A proline sits in a loop of the binding site, just after an arginine and a methionine, with helices on either side. It belongs to the target, an HTH gntR-type domain-containing protein, here paired with an 85-residue minibinder. Every structure and every effect on binding comes from computational prediction, not measurement.

Target sequence: MQPFSAKKMRLSDVAYHGLRTAIIKAELLPGSPIDEKECMERLSVGRTPLREALQRLAQEDLLLAVPQRGYFVSSTSATDFFQLQEFRLQAEVWAARLAATRISDAQLDRLAALIEEARAGVEAKRMEIEWHLGIDEEMHKLIAEASGNTYLAQALTRLYALSVRSLYVSRMPVALLFEDLKDMVVIHEALASRDPDKAEAAMQAHLSVSATNLIRPVEPARHARVETRK

Starting binder: SMDNILLAIEGLEEWAENLRANLPNPDVDRFLADVQAEKARVEQVFADGEPGDPEIVEEHRRNLQALKRGYFQVAPLRMAVRMAR

Modelled complex:
């Protein structure tokens, strides 16, 4: 029996989740400094739980700790997005392969329930991007957990937060996420079959759209040439 | 469904028009033209009374996937744009 667990968000967890949400949604802009006094006031937490939350966010690469200067929201660039997506594809595909042989029946049932929740939201044409990205996050987190490799799951936690922020920063149209429902069904069928090659192919198909042809960097030379030729 | 496909295409059009307004770029122009061409084709499906035909839905689903790839090819430009507004 755990009486504290019934009431407990530790204050550091409250601060962590509040700040993480603000960073991922770009409400705290990339590159901007964290105002710790303002954060303590807005989150109703003291300095120690705030500092614990800031350290966790820095470990996830959502913040940059600068000695004697404090914390800054991590910057993002076209190159960062590109490299992030190409690495994430390989890691997620590998996690799906491992999960195909390691996923429990209870985890398969959780994924099926998540798919039914997603189906209802798509049928209702829910336009809240946070809701759809929350569904997506739960699926990827479940698969990473089911991989049974804690180093891989930890790496994917870090990659996922940055990937979701990129979608917020780019302002991805919400209805593009409706297509993910079909991908979720195929992934679930592949995992239920316990075939690693099918699970790899399903995850590859789900993510390859975002990773396709991202090897070429954005053309900063055109922007620079316009400025220098004035 | 065709309704969901059209909704996604309309979102992409609005997105691409906003990006073009903030960053003149031939890749953005090309993407927007592709989105608008597919929008016209999907609108024609509704005008022809065929939005429920499974073969037509699957054809336009594949076209939407191609547009989604195009989105990810130009989306990094928005991440690099300093917000003018």
């Amino acid at each position: 029996m755990q009486p504290f667990s019934a009431k407990k968000m530790r204050l550091s967890d409250v601060a962590y989740h509040g700040l993480r949400t603000a960073i991922i949604k770009a409400e705290l802009l990339p590159g901007s400094p964290i105002d710790e006094k303002e954060c303590m006031e807005r989150l109703s937490v003291g300095r120690t739980p705030l500092r614990e939350a800031l350290q966790r966010l820095a470990q996830e690469d959502l913040l940059l700790a600068v000695p004697q200067r404090g914390y800054f929201v991590s910057s993002t660039s076209a190159t960062d997005f590109f490299q992030l997506q190409e690495f994430r594809l390989q890691a997620e595909v590998w996690a799906a392969r491992l999960a195909a042989t390691r996923i429990s029946d209870a985890q398969l049932d959780r994924l099926a329930a998540l798919i039914e929740e997603a189906r209802a939201g798509v049928e209702a044409k829910r336009m809240e991007i946070e809701w759809h990205l929350g569904i997506d996050e739960e699926m990827h987190k479940l698969i990473a957990e089911a991989s049974g490799n804690t180093y891989l799951a930890q790496a994917l936690t870090r990659l996922y937060a940055l990937s979701v922020r990129s979608l917020y920063v780019s302002r991805m149209p919400v209805a593009l996420l409706f297509e993910d429902l079909k991908d979720m069904v195929v992934i679930h069928e592949a995992l239920a079959s316990r075939d690693p090659d099918k699970a790899e192919a399903a995850m590859q198909a789900h993510l390859s759209v975002s990773a396709t042809n991202l090897i070429r960097p954005v053309e900063p030379a055109r922007h620079a040439r316009v400025e220098t030729r004035k | 469904s065709m309704d969901n496909i059209l909704l996604a295409i309309e979102g992409l059009e609005e997105w691409a028009e906003n990006l073009r307004a903030n960053l003149p770029n031939p890749d953005v122009d090309r993407f927007l033209a592709d989105v608008q061409a597919e929008k016209a084709r999907v609108e024609q499906v509704f005008a022809d009374g065929e939005p429920g035909d499974p073969e037509i839905v699957e054809e336009h689903r594949r076209n939407l996937q191609a547009l989604k790839r195009g989105y990810f090819q130009v989306a990094p430009l928005r991440m690099a744009v300093r917000m003018a507004r």

The binder meets the target through its first and third helices. All substitutions are in the binder, and each variant is compared with the working design, the best so far, beginning with the starting sequence.

## Variant 1: p.Pro24Tyr and p.Tyr71Leu

Versus the working design, the variant with p.Pro24Tyr and p.Tyr71Leu is predicted to be much the weaker binder. Binder Tyr71, in helix 3, normally hydrogen-bonds to target Ser170 and rests against Met172, Pro173 and Leu176, while binder Pro24 occupies a loop without lasting target contact. The variant cannot be placed reliably on the target. Losing the aromatic ring or loosening the loop could each be responsible.

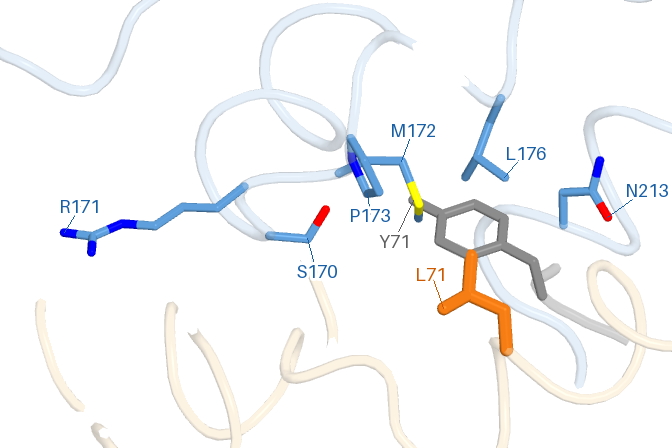
The p.Tyr71Leu site, with the old side chain gray, the new one orange, and target residues including Ser170, Met172, Pro173 and Leu176 blue. Throughout, dashed lines are the polar contacts of just the one model drawn; the text counts only contacts that most of the models share.

## Variant 2: p.Arg85Gln

In simulations of the complex, the p.Arg85Gln variant binds about as favorably as the working design. The substitution removes a positive charge from the binder's last residue, but neither side chain keeps hold of the target. The working design is unchanged.

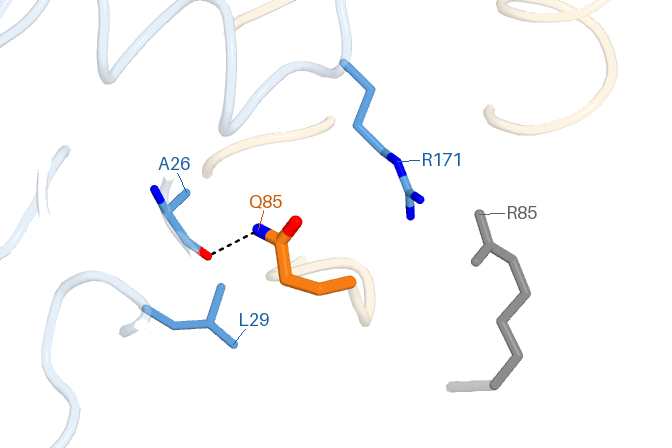
The p.Arg85Gln site with target Ala26, Leu29 and Arg171, the old binder laid onto the new pose.

## Variant 3: p.Tyr71Met

Computed scoring of p.Tyr71Met places it below the working design. Methionine still reaches target Met172 and Leu176, but gives up Pro173 and the hydrogen bond to Ser170. The binder shifts, and its Met79 leaves target Val169. A flexible hydrophobic chain seems a poor replacement for a flat ring against this loop, so tyrosine stays.

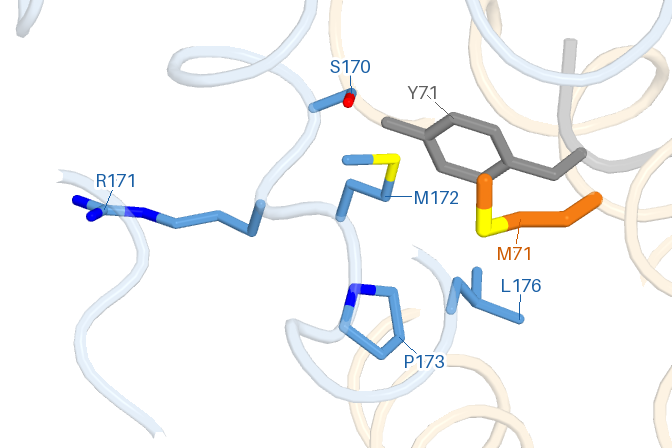
The p.Tyr71Met site beside target Ser170, Met172, Pro173 and Leu176.

## Variant 4: p.Leu77Trp

Benchmarked against the working design, p.Leu77Trp ranks about equally for predicted binding. Binder Leu77, in helix 3, touches target Val218, whereas tryptophan finds no stable partner. Next door, binder Pro76 gains target Phe82. The Val218 contact appears dispensable or readily offset, and the substitution is not kept.

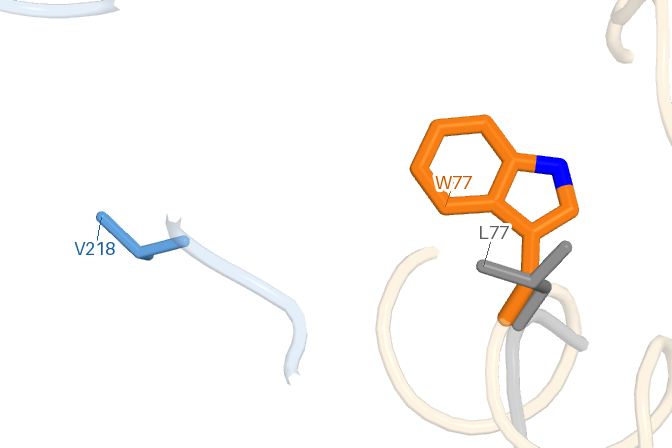
The p.Leu77Trp site with target Val218.

## Variant 5: p.Leu12Pro

When p.Leu12Pro is set against the working design, its modelled binding is far inferior. Binder Leu12 lies against target Leu176 from within helix 1, and with proline there, no dependable arrangement of the complex emerges. Proline lacks the backbone amide hydrogen that a helix needs, so it probably distorts the helix as well as removing a hydrophobic contact. Leucine stays.

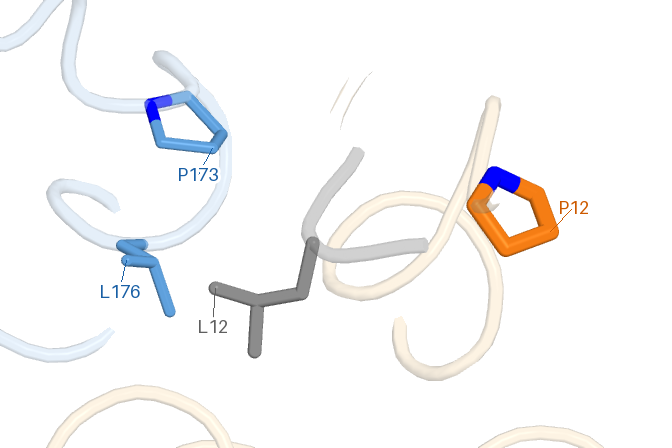
The p.Leu12Pro site with target Pro173 and Leu176, the variant laid onto the earlier design's pose.

## Variant 6: p.Phe72Ser

Versus the working design, the p.Phe72Ser variant is expected to be the weaker binder. Binder Phe72, in helix 3, nestles among target Phe81, Leu167, Met172, Val209 and Ser210, while serine reaches only Leu214. Nearby contacts rearrange, with binder Tyr71 losing target Leu176. A small polar group likely leaves this mostly hydrophobic pocket unfilled, and phenylalanine is retained.

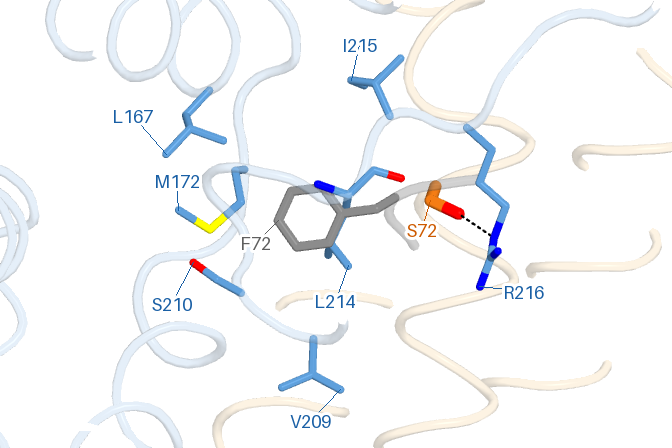
The p.Phe72Ser site among target Leu167, Met172, Val209, Ser210 and Leu214.

## Variant 7: p.Met83Glu

In simulations, the p.Met83Glu variant binds about as favorably as the working design. Binder Met83, near the end of helix 3, has no persistent partner, and glutamate only grazes target Thr76 and Ser77. Binder Leu7 also loses target Phe178. The new charge seems to find little to engage, and the variant is set aside.

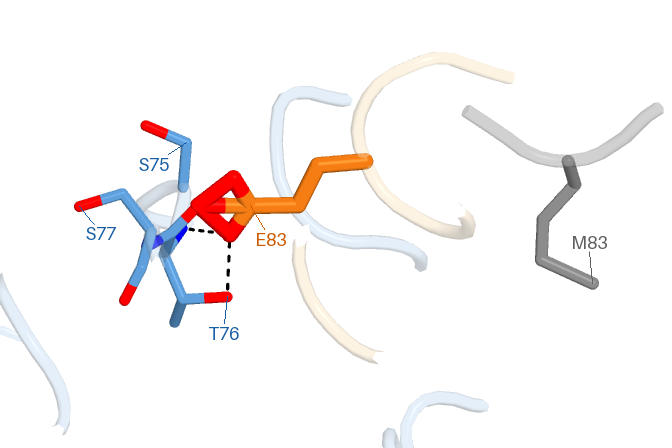
The p.Met83Glu site with target Ser75, Thr76 and Ser77, the old binder laid onto the new pose.

## Variant 8: p.Arg78Gln

Computed scoring of p.Arg78Gln places it above the working design. Binder Arg78, in helix 3, touches target Ser170 but brings its positive charge close to target Arg171. Neutral glutamine keeps the contact and presumably relieves the repulsion. Binder Arg82 now hydrogen-bonds to the backbone of target Tyr168 and Val169, and binder Met79 gains target Ser170, although binder Phe72 and Pro76 lose target Phe81 and Ala78, respectively. The substitution is carried forward.

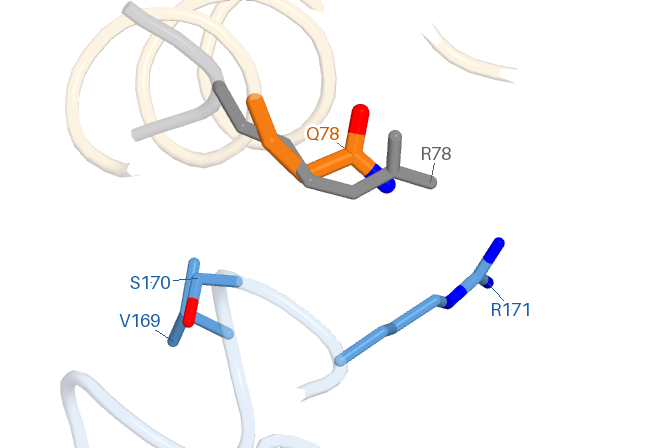
The p.Arg78Gln site beside target Val169, Ser170 and Arg171.

## Variant 9: p.Arg85Gln

Benchmarked against the working design, which now carries Gln78, p.Arg85Gln ranks higher for predicted binding. Neither terminal side chain holds the target, so direct contacts do not explain the gain. Elsewhere, binder Phe72 recovers target Phe81 and binder Pro76 recovers target Ala78. The same substitution is neutral in variant 2, suggesting that its effect depends on the surrounding sequence. Gln85 joins the working design.

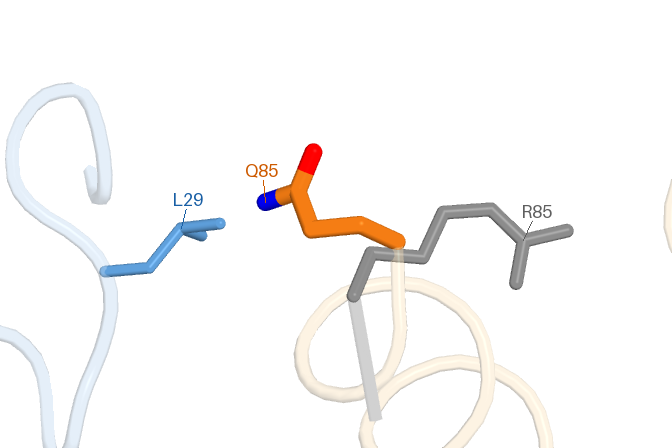
The p.Arg85Gln site with target Leu29.

## Variant 10: p.Tyr71Phe and p.Met83Glu

Set against the working design, the variant with p.Tyr71Phe and p.Met83Glu shows superior modelled binding. Binder Phe71 forfeits tyrosine's hydrogen bonds to target Ser170 and the Met172 backbone, yet still covers Met172, Pro173 and Leu176, suggesting that the ring matters more than the hydroxyl. Binder Met83 by now touches target Pro30 and Thr76, and glutamate exchanges Thr76 for Ser75. Binder Leu12 also gains target Pro173. Neither substitution is tested alone in this background, so the gain belongs to the pair, and both are kept.

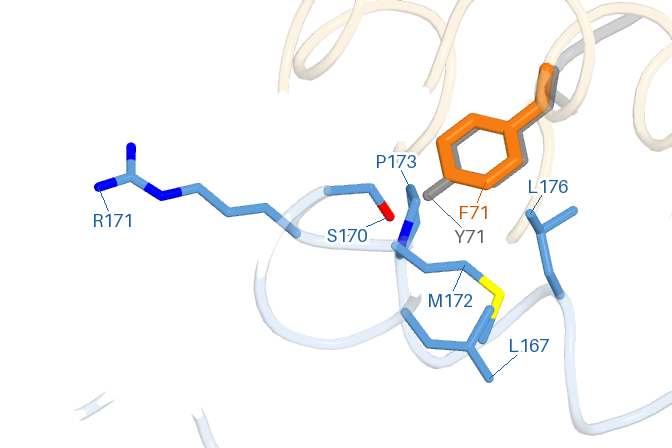
The p.Tyr71Phe site beside target Ser170, Met172, Pro173 and Leu176.

## Variant 11: p.Val74Leu and p.Arg82Val

Versus the working design, the variant with p.Val74Leu and p.Arg82Val is predicted to be about as good a binder. In helix 3, Leu74 reaches target Val218, where valine has no regular contact. Binder Val82 stays against target Val169 and Arg171, shedding both arginine's hydrogen bonds to the target backbone and its like charge near Arg171. Gains and losses may cancel, and neither substitution is kept.

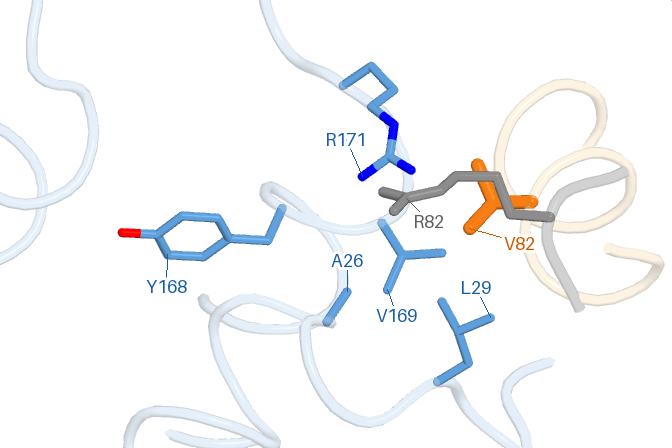
The p.Arg82Val site with target Tyr168, Val169 and Arg171.

## Variant 12: p.Asp3Leu and p.Arg82Lys

In simulations, the variant with p.Asp3Leu and p.Arg82Lys binds far less favorably than the working design. Binder Lys82 remains positive near target Arg171 but lacks the hydrogen bonds to the Tyr168 and Val169 backbone, perhaps leaving repulsion without compensation. In helix 1, Leu3 leans on target Lys125, which aspartate only brushes, but removes a complementary charge. Binder Pro76 also loses target Phe81. Either substitution could contribute, and both are dropped.

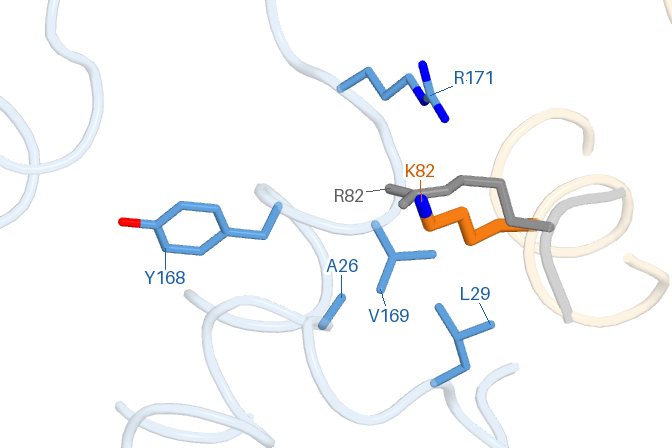
The p.Arg82Lys site with target Tyr168, Val169 and Arg171.

## Variant 13: p.Ala75Met and p.Glu83Gln

Computed scoring of p.Ala75Met with p.Glu83Gln places the pair about level with the working design. Binder Ala75, in helix 3, scarcely reaches target Ser170, whereas methionine meets Phe81, Ser166 and Ser170. Binder Gln83 keeps target Pro30 and trades Ser75 for Thr76, hydrogen-bonding to its backbone. However, binder Leu12, Trp15 and Pro76 lose target Pro173, Arg171 and Phe81, respectively, which may offset the additions. Neither substitution is adopted.

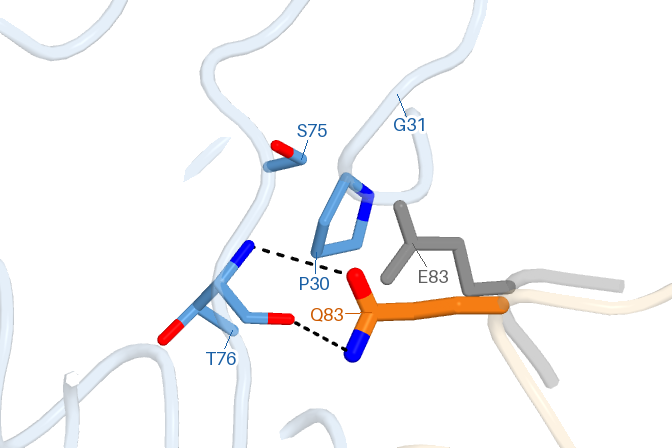
The p.Glu83Gln site with target Pro30, Gly31, Ser75 and Thr76.

## Variant 14: p.Trp15Ser and p.Pro76Tyr

Benchmarked against the working design, the variant with p.Trp15Ser and p.Pro76Tyr ranks far lower for predicted binding. Binder Trp15, in helix 1, lies across target Arg171 and Pro173 and hydrogen-bonds to the Ser170 backbone; serine offers only a hydrogen bond to the Arg171 backbone. Binder Pro76 fits against target Ala78, Phe81 and Phe82, but tyrosine retains only Ala78. The binder shifts, and its Phe71 and Phe72 lose target Leu176 and Phe81, respectively. Lost bulk at 15, added bulk at 76, or both may be responsible, and neither is kept.

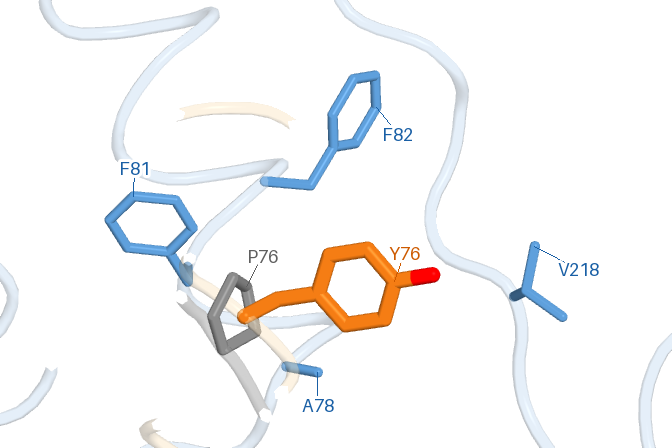
The p.Pro76Tyr site with target Ala78, Phe81, Phe82 and Val218.

## Variant 15: p.Arg69Leu

When p.Arg69Leu is set against the working design, its modelled binding is essentially indistinguishable. Both side chains touch target Val209 from helix 3, and leucine adds Asn213, while binder Phe72 loses target Ser210. The charge appears unnecessary here, but with no advantage to leucine, arginine stays.

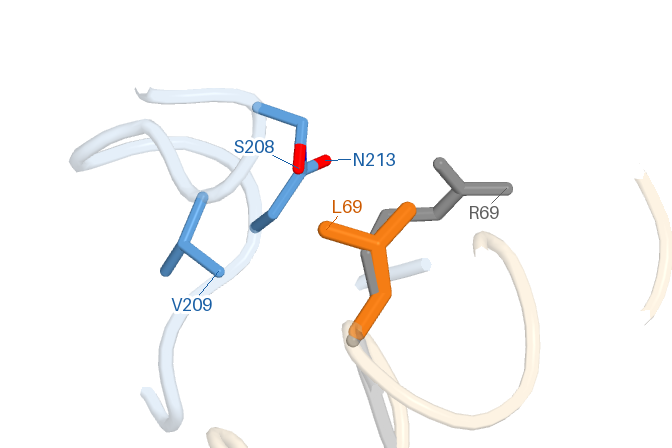
The p.Arg69Leu site with target Ser208, Val209 and Asn213.

## Variant 16: p.Phe46Leu

Versus the working design, the p.Phe46Leu variant is expected to bind about equally well. Binder position 46 lies in helix 2, where neither side chain engages the target. Binder Leu7 picks up target Phe178 without evident benefit, and the substitution is not retained.

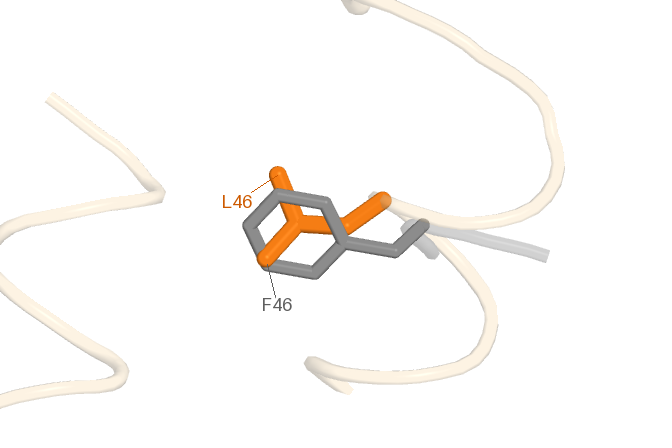
The p.Phe46Leu site, with no target residue close enough to be drawn.

## The resulting design

The best design overall is variant 10, carrying p.Tyr71Phe, p.Arg78Gln, p.Met83Glu and p.Arg85Gln. Its predicted binding is far better than that of the start, and its interface is modelled with confidence.

Final sequence: SMDNILLAIEGLEEWAENLRANLPNPDVDRFLADVQAEKARVEQVFADGEPGDPEIVEEHRRNLQALKRGFFQVAPLQMAVREAQ

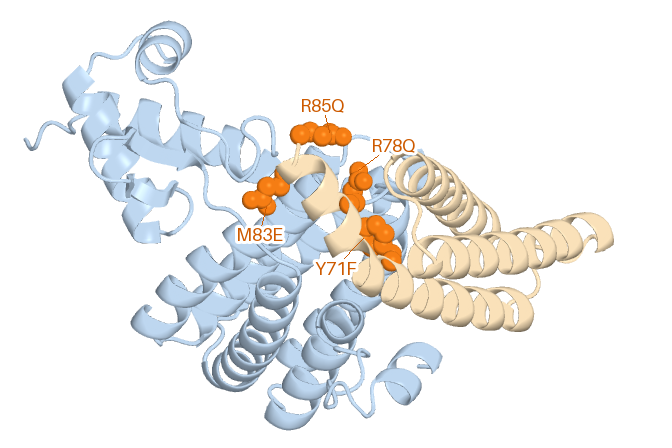
The whole final complex, with the target pale blue, the binder pale orange, and side chains that differ from the start as orange spheres.

## What the target wants

The predictions favor aromatic rings at binder positions 71 and 72. The first covers target Met172, Pro173 and Leu176 and appears to need no hydroxyl; the second fills the pocket lined by target Phe81, Leu167 and Val209. Binder Pro76 and Met79 extend this hydrophobic surface around target Phe81, while binder Leu12 and Trp15 meet target Pro173 from helix 1. Trp15 and Pro76 are only tested together. Met79 is untested, as are the salt bridges from binder Glu58, Arg61 and Lys68 to target Lys182, Glu179 and Asp180.

Near target Arg171, the predictions favor neutral glutamine over arginine at binder position 78. A positive charge at 82 seems acceptable when it also hydrogen-bonds to the target backbone, as arginine does. Glutamine at 85 helps once Gln78 is present, for reasons that remain unclear, and the hydrophobic replacements tried at 46, 69, 74, 75 and 77 bring no net gain in their variants.

The predictions argue against proline at binder position 12 and against giving up either central ring. With less certainty about the individual substitutions, they also disfavor lysine at 82, a small side chain at 15 and a bulky one at 76.